Client: The target is a bacterial YCII-related domain-containing protein: MFIVILTYKVAIEEVEKHLEAHVEYLKKQYEAGSFIASGRKVPRTGGVILSNTDSKEELENVLSQDPFNINDVADYEIIEFVPTMTSKELEFLKVTM

My starting design is an antibody Fv: VH: EVQLQESGPSLVKPSQTLSLTCSVTGDSVTSGIWSWIRKFPGNKLEYMGYIYYRGKYSYHPSLKSRISITRDTSKNQYYLQLNSVTTEDTATYYCASENRPVWGAGTTVTVSS VL: DIVLTQSPATLSVTPGDSVSLSCRASQSVIFFLHWYQQKSHESPRLLIKYADNLESGIPSRFSGSGSGTDFTLSINSVETEDFGMYFCQQDKKSLLTFGGGTKLEIK

Here is the predicted structure of the unmutated complex.
């Protein structure tokens, strides 16, 4: 399971040019099951995406389609973790090892 | 806890420059978006502009020729300069962090001869 | 610029009434719309972020709804402390814009 941290490297006005396309991209990834959640960072310096793709390589392919990535508006950091504990509502994410 | 406090003159003469200071505690002016907002008589709010954590800034188009927003990272302060003021610039001026967000208490500035 | 139009301009109610305040955007702000309360001699207070997310510490009688261009702030069973000004604000497009406000006052 992955946490993707986006950090903007351009002015907010440049990010906003791609914001609508980015939101449509996120909707497609939610429907495809690649992304679980996403949102703006606090402070607003970027965003965070929670993903349950099968591998880091697959996640990188999915992220290459992000309008923010295509237009080079953010840097992407990927953190992998093993969800061995979850709340009851999120048990479908749990990994039994 | 994040706190913002505006300081500066309460009265400015027409054609002069309005200069305000925002003093920030509990956060760094190098983190996120730091803005100036004013409220006119009649309760209309205007977003004047901001300075961004990378030192980039943007201004309302109607103010662009006479506004400047700057910061001093060593003092953890940021500033508003508004040149060539008229009586239409009479307002309550707020500094604001968009991080949480957090607003200052506001300072009322009257432009009058 | 994205223009936010709030209606009604003034809403007179008795404590205990339920009310809805409208905010309409001149173009889509998706869900990047926020609601503030401002009482006399106070700075604005965030109530609702991202159309429908209640801010921590705000009473549950406040709720938000809508997307795109049409947004609603609802107050279920208005209390005496709720009287004041209400503003919507968008941050989909820089520079940010505010609605003209709705004054909630006692009948």
């Amino acid at each position: 399971m992955f946490i993707v941290i986006l950090t903007y490297k351009v002015a907010i006005e440049e990010v906003e040019k791609h914001l609508e396309a980015h939101v449509e991209y996120l909707k497609k990834q939610y429907e495809a099951g690649s992304f679980i959640a996403s949102g703006r960072k606090v402070p607003r310096t970027g965003g965070v995406i929670l993903s349950n793709t099968d591998s880091k390589e697959e996640l990188e392919n999915v992220l290459s389609q992000d309008p923010f990535n295509i237009n080079d508006v953010a840097d992407y950091e990927i953190i992998e973790f093993v969800p061995t504990m979850t709340s009851k509502e999120l048990e479908f994410l749990k990994v039994t090892m | 806890e994040v706190q913002l406090q505006e300081s500066g003159p309460s009265l400015v003469k027409p054609s002069q420059t309005l200069s305000l200071t925002c003093s920030v505690t509990g956060d760094s002016v190098t983190s996120g978006i730091w803005s100036w907002i004013r409220k006119f008589p009649g309760n209309k709010l205007e977003y004047m502009g901001y300075i961004y954590y990378r030192g980039k800034y943007s201004y309302h188009p109607s103010l662009k020729s006479r506004i400047s927003i700057t910061r001093d990272t060593s003092k953890n302060q940021y500033y508003l300069q508004l040149n060539s003021v008229t009586t239409e610039d009479t307002a309550t001026y707020y500094c604001a962090s968009e991080n949480r967000p957090v607003w200052g208490a506001g300072t009322t500035v009257t432009v009058s001869s | 610029d994205i223009v936010l139009t709030q209606s009604p301009a003034t809403l007179s109610v008795t404590p205990g009434d339920s009310v809805s305040l409208s905010c309409r955007a001149s173009q889509s702000v998706i869900f990047f719309l926020h609601w503030y309360q401002q009482k006399s001699h106070e700075s604005p207070r965030l109530l609702i972020k991202y159309a429908d997310n209640l801010e921590s510490g705000i009473p549950s009688r406040f709720s938000g709804s809508g997307s795109g261009t049409d947004f609603t702030l609802s107050i279920n069973s208005v209390e005496t402390e709720d009287f004041g000004m209400y503003f919507c604000q968008q941050d989909k497009k820089s520079l940010l814009t505010f609605g003209g406000g709705t004054k909630l006052e006692i009948k």

How does it sit?

Consultant: All structures and outcomes here are computed, with each substitution judged from a modelled interface rather than measured. Numbering runs sequentially along each chain.

The antibody covers the target's helical residues I12 to V23, the loop leading into them, strand residues Y8 and R40, and a loop around P43. Heavy-chain CDR-H2 meets Y8, A11, I12, E13 and T45, while CDR-H1 touches I12 and CDR-H3 touches P43. The light chain rests against the helical face and gathers around R40.

Client: What happens with light-chain F32->Y and S94->K?

Consultant: This candidate is predicted to bind far more weakly. In CDR-L1, F32 lies against target L19 and R40. In CDR-L3, S94 touches target E13 and hydrogen-bonds through its backbone to E16. Lysine might seem suited to those acidic neighbours, but the pair yields no reliable placement, so neither substitution can be blamed alone.

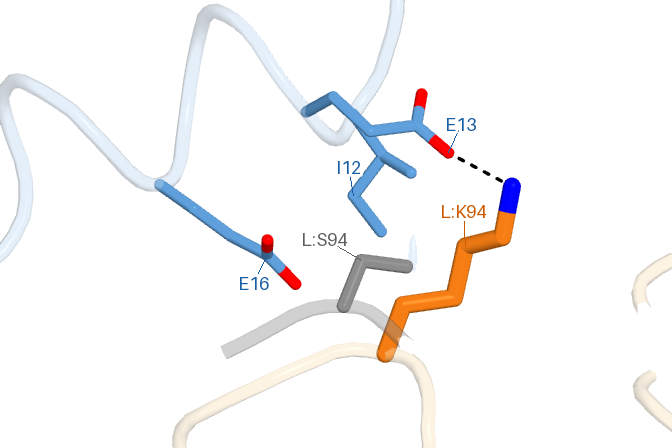
Light-chain S94->K near target I12, E13 and E16, with the old side chain gray, the new one orange and target residues blue. Each close-up shows one of several predicted models, with close polar atoms joined by dashes; some don't hold up in repeat predictions, and the text doesn't count them.

Client: And heavy-chain Y53->T with S58->D, both in CDR-H2?

Consultant: That ranks far lower. Y53 hydrogen-bonds to the target's Y8 backbone and leans on T45, while S58 hydrogen-bonds to target E13. The candidate's position is uncertain, but threonine probably lacks tyrosine's reach, and aspartate would set one negative charge beside another.

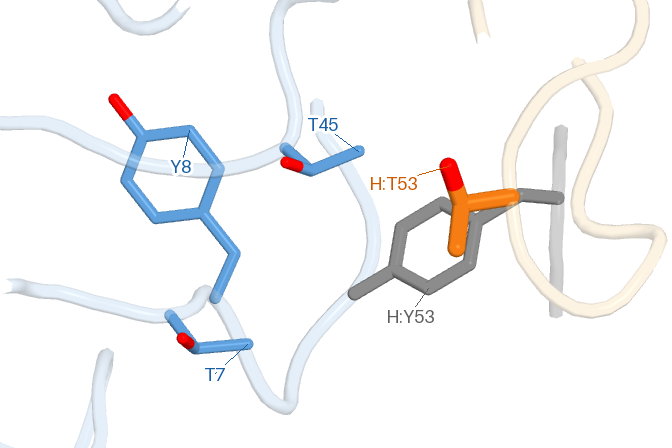
Heavy-chain Y53->T with target T7, Y8 and T45.

Client: How about heavy-chain N99->I with light-chain F32->Y?

Consultant: Predicted binding is much weaker, with no dependable docking. N99 in CDR-H3 normally meets target P43, and isoleucine removes its polar amide. Both candidates carrying F32->Y fare badly, so an added hydroxyl may be unwelcome near target L19, though each includes another substitution.

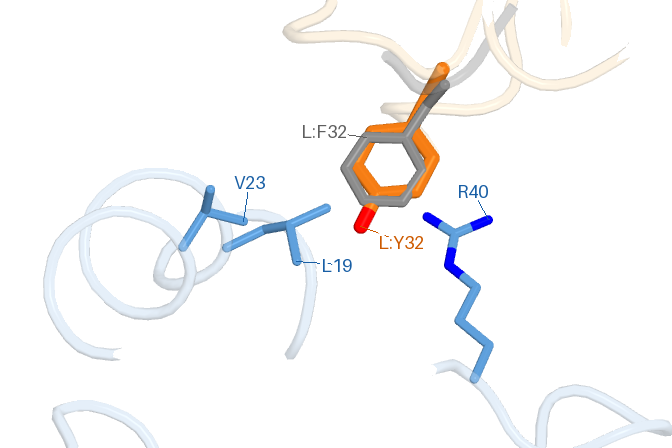
Light-chain F32->Y with target L19, V23 and R40.

Client: What of heavy-chain N99->D and R100->Y?

Consultant: This ranks about the same, so the starting sequence remains the working design. D99 keeps the contact with target P43, adds R44 and hydrogen-bonds to its backbone. Y100 rests on target V42, which R100 only grazes. Meanwhile, light-chain Y50 loses touch with target R40. Extra contacts at one spot need not improve the whole.

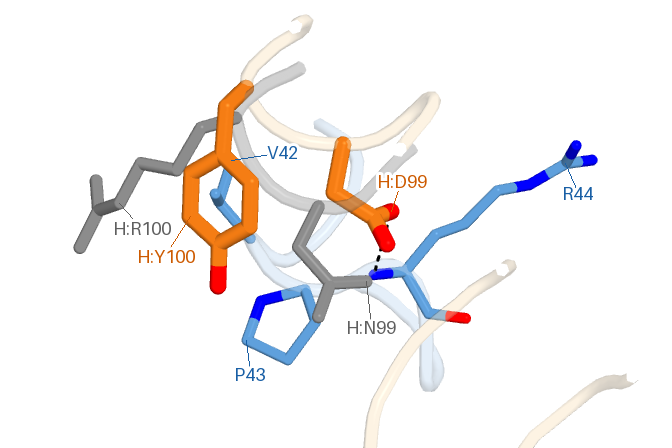
Heavy-chain N99->D and R100->Y with target V42, P43 and R44.

Client: Suppose we combine heavy-chain Y52->W and light-chain D91->M?

Consultant: The pair is expected to bind far more weakly. Y52 covers target I12, while D91 forms a salt bridge and a backbone hydrogen bond with target R40. Methionine cannot supply that charge pairing, and tryptophan may crowd I12. Both are inferences, since the model cannot place this candidate convincingly.

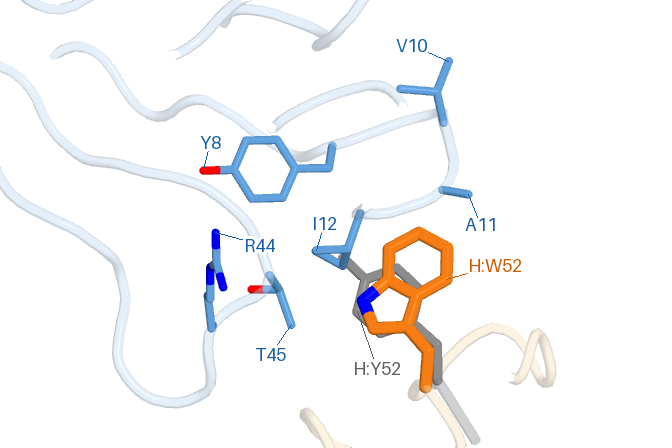
Heavy-chain Y52->W with target Y8, V10, A11, I12, R44 and T45.

Client: Heavy-chain Y53->K with light-chain Y50->F?

Consultant: It ranks much lower, with no trustworthy arrangement. Flexible lysine may be a poor replacement for the rigid tyrosine spanning target Y8 and T45. Light-chain Y50, in CDR-L2, lies against target R40, and phenylalanine keeps its ring but drops the hydroxyl. The two effects cannot be separated.

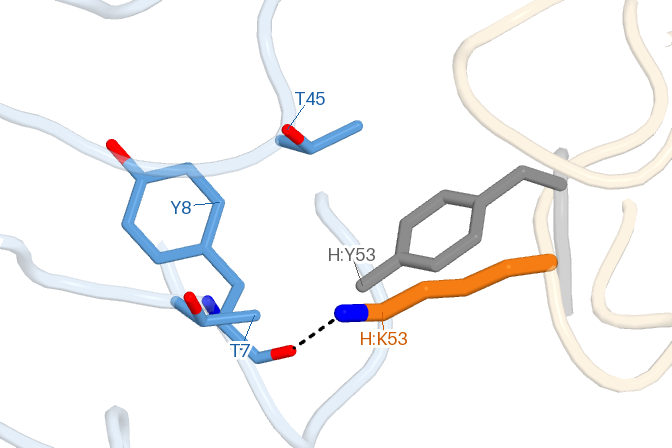
Heavy-chain Y53->K with target T7, Y8 and T45.

Client: What about heavy-chain S58->N and light-chain S94->H?

Consultant: This is predicted to bind far more tightly and becomes the working design. N58 retains serine's hydrogen bond to target E13 and also nestles against it. H94 keeps the backbone hydrogen bond to target E16, adds further hydrogen bonding there, and presses against I12 and E16. Elsewhere, light-chain K92 gains a salt bridge to target E20, while heavy-chain I33 leaves I12 and light-chain Y50 leaves R40.

Larger polar side chains plausibly fill the space along this acidic helix while offering it hydrogen-bond donors. The credit belongs to the pair.

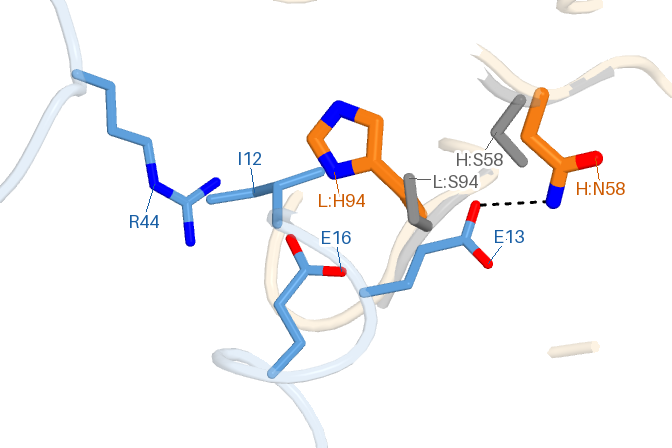
Light-chain S94->H and heavy-chain S58->N with target I12, E13, E16 and R44.

Client: From there, light-chain F32->R and D91->K?

Consultant: That ranks far below the working design, where F32 touches target L19, V23 and R40, and D91 pairs with R40. No credible pose emerges. Both replacements bring positive charge toward the target's arginine, so repulsion is a likely contributor, along with losing a ring suited to the hydrophobic patch.

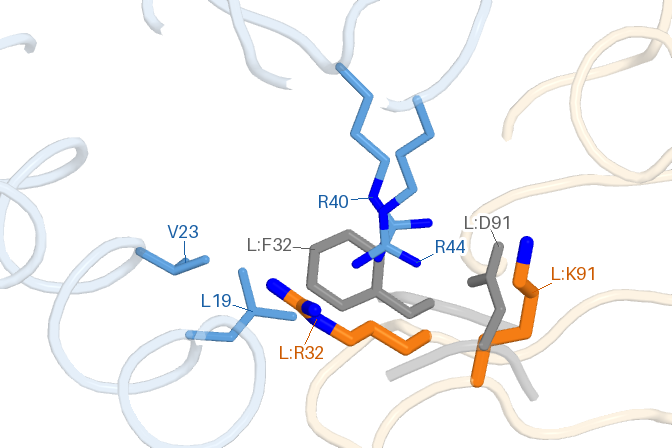
Light-chain F32->R and D91->K, laid onto the earlier design's pose, with target L19, V23, R40 and R44.

Client: And heavy-chain Y50->L with light-chain D91->E?

Consultant: Binding is predicted to be much weaker, and the placement is unresolved. Heavy-chain Y50, in CDR-H2, touches target I12 and hydrogen-bonds to E13, a bond leucine's side chain cannot make. Glutamate preserves D91's charge, but its extra length may misalign the bridge to target R40. Either could account for the drop.

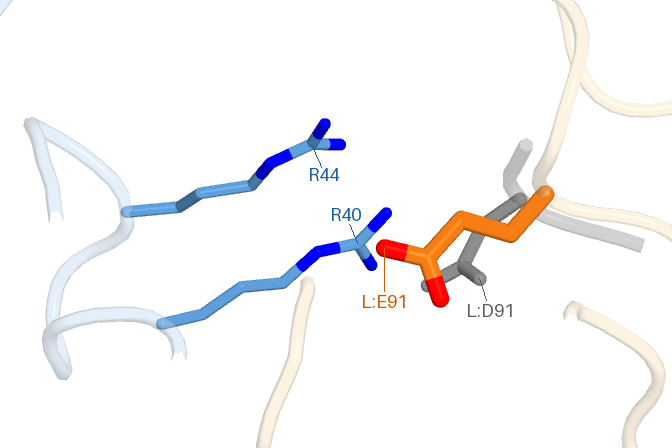
Light-chain D91->E, laid onto the earlier design's pose, with target R40 and R44.

Client: How does heavy-chain N99->D do alongside light-chain K92->L?

Consultant: It ranks far lower and finds no settled position. N99 touches target P43, while K92 in CDR-L3 bridges to target E20. Because N99->D appears earlier without an overall penalty, losing lysine's charge is the likelier cause, although that comparison involves a different background.

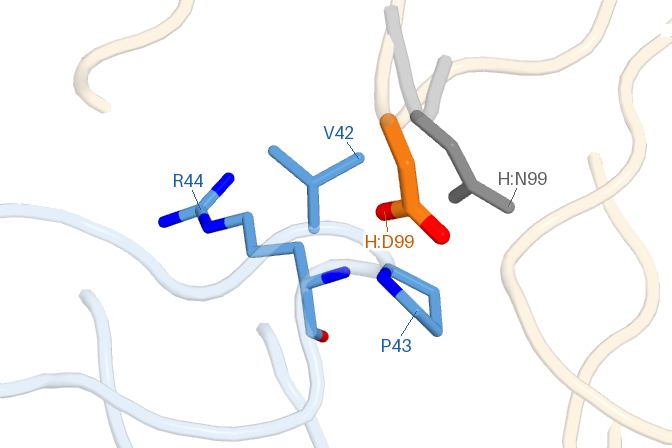
Heavy-chain N99->D, laid onto the earlier design's pose, with target V42, P43 and R44.

Client: What about heavy-chain Y50->R and Y52->P?

Consultant: These are computed to bind far more weakly. Both tyrosines lie against target I12, with Y50 hydrogen-bonding to E13 and Y52 to the R44 backbone. Arginine could in principle pair with E13, but both rings disappear and proline may distort CDR-H2. The modelled pose is too uncertain to say which matters.

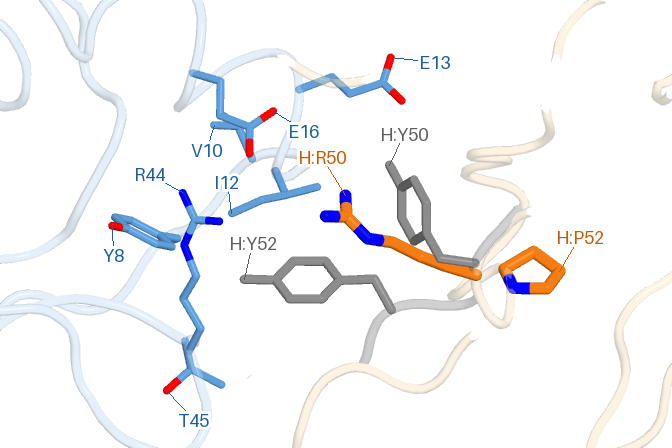
Heavy-chain Y52->P and Y50->R, laid onto the earlier design's pose, with target Y8, V10, I12, E13, E16, R44 and T45.

Client: Light-chain D91->A with H94->I?

Consultant: This candidate ranks much lower, without a believable docking. Alanine cannot form D91's salt bridge with target R40. Isoleucine might still touch target I12, but its side chain cannot hydrogen-bond to E16 as histidine can. CDR-L3 probably needs polar groups against these charged partners.

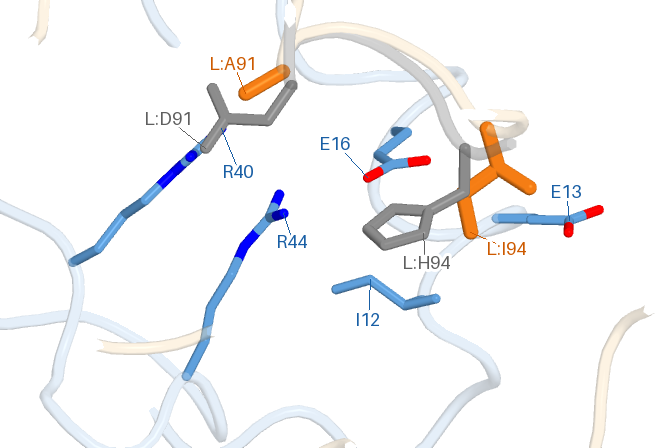
Light-chain H94->I and D91->A, laid onto the earlier design's pose, with target I12, E13, E16, R40 and R44.

Client: And heavy-chain Y57->T with N99->D?

Consultant: That is predicted to bind more tightly, and both substitutions enter the working design. Where N99 meets only target P43, D99 also contacts R44 and hydrogen-bonds to its backbone, which suits a carboxylate acceptor. Position 57 in CDR-H2 makes no lasting target contact as either residue. Aspartate offers the visible explanation, but its earlier pairings bring no gain, so T57 may contribute indirectly.

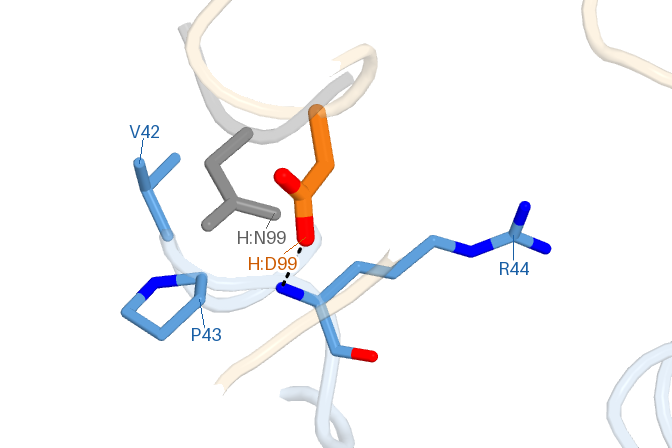
Heavy-chain N99->D with target V42, P43 and R44.

Client: What do heavy-chain S31->I and R100->Y do?

Consultant: They rank lower. In CDR-H1, I31 sits against target P43, which serine merely brushes. Y100 contacts target V42, as R100 already does in the working design. These contacts do not explain the decline.

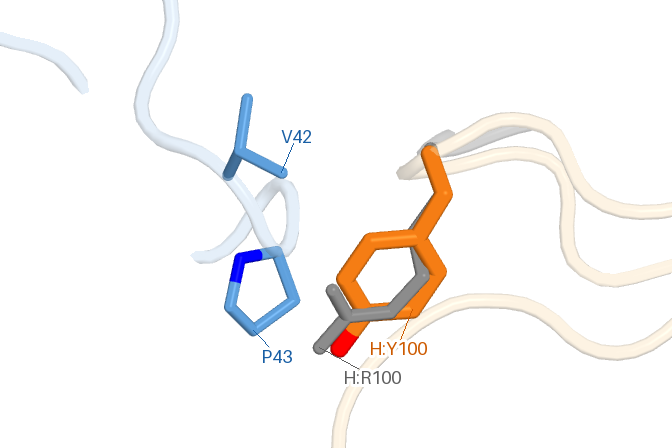
Heavy-chain R100->Y with target V42 and P43.

Client: And heavy-chain S31->K with light-chain F32->L?

Consultant: This is predicted to bind more weakly. K31 makes fuller contact with target P43, and light-chain D91 gains a salt bridge to target R44. However, L32 touches only L19, giving up phenylalanine's contacts with target V23 and R40. Leucine probably covers too little of that patch, though K31 may share responsibility.

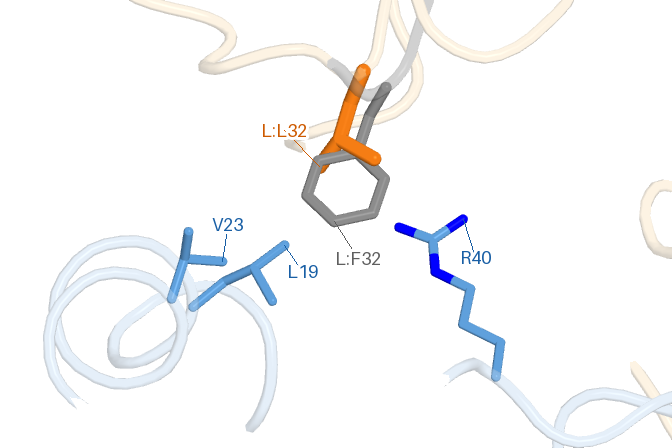
Light-chain F32->L with target L19, V23 and R40.

Client: Which design comes out best overall?

Consultant: The one carrying heavy-chain Y57->T, S58->N and N99->D with light-chain S94->H. It ranks far above the start and has a confidently predicted interface.

Its sequence is: VH: EVQLQESGPSLVKPSQTLSLTCSVTGDSVTSGIWSWIRKFPGNKLEYMGYIYYRGKTNYHPSLKSRISITRDTSKNQYYLQLNSVTTEDTATYYCASEDRPVWGAGTTVTVSS VL: DIVLTQSPATLSVTPGDSVSLSCRASQSVIFFLHWYQQKSHESPRLLIKYADNLESGIPSRFSGSGSGTDFTLSINSVETEDFGMYFCQQDKKHLLTFGGGTKLEIK

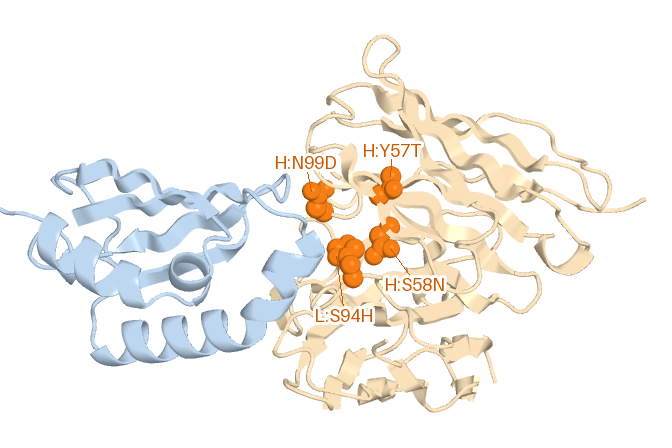
The whole final complex, with the target pale blue, the binder pale orange and side chains that differ from the start as orange spheres.

Client: So what does this target want from a binder?

Consultant: Along the target's acidic helical face, the predictions favor hydrogen-bond donors and a well-placed positive charge: heavy-chain Y50 and N58 at E13, light-chain H94 at E16, and light-chain K92 at E20. Around the target's arginines they favor short acidic side chains, with light-chain D91 bridging to R40 and heavy-chain D99 meeting the R44 backbone.

Aromatic rings carry much of the rest. Heavy-chain Y50 and Y52 cover target I12, and Y53 reaches the Y8 backbone and T45. Light-chain F32 spans target L19, V23 and R40, with light-chain I30 alongside.

The predictions argue against replacing those rings or light-chain D91, even conservatively, and against positive charge facing target R40 or hydrophobic side chains at light-chain 92 and 94. Extra bulk at heavy-chain 31 or tyrosine at heavy-chain 100 shows no benefit. Since every candidate pairs substitutions, each single-position preference remains an inference.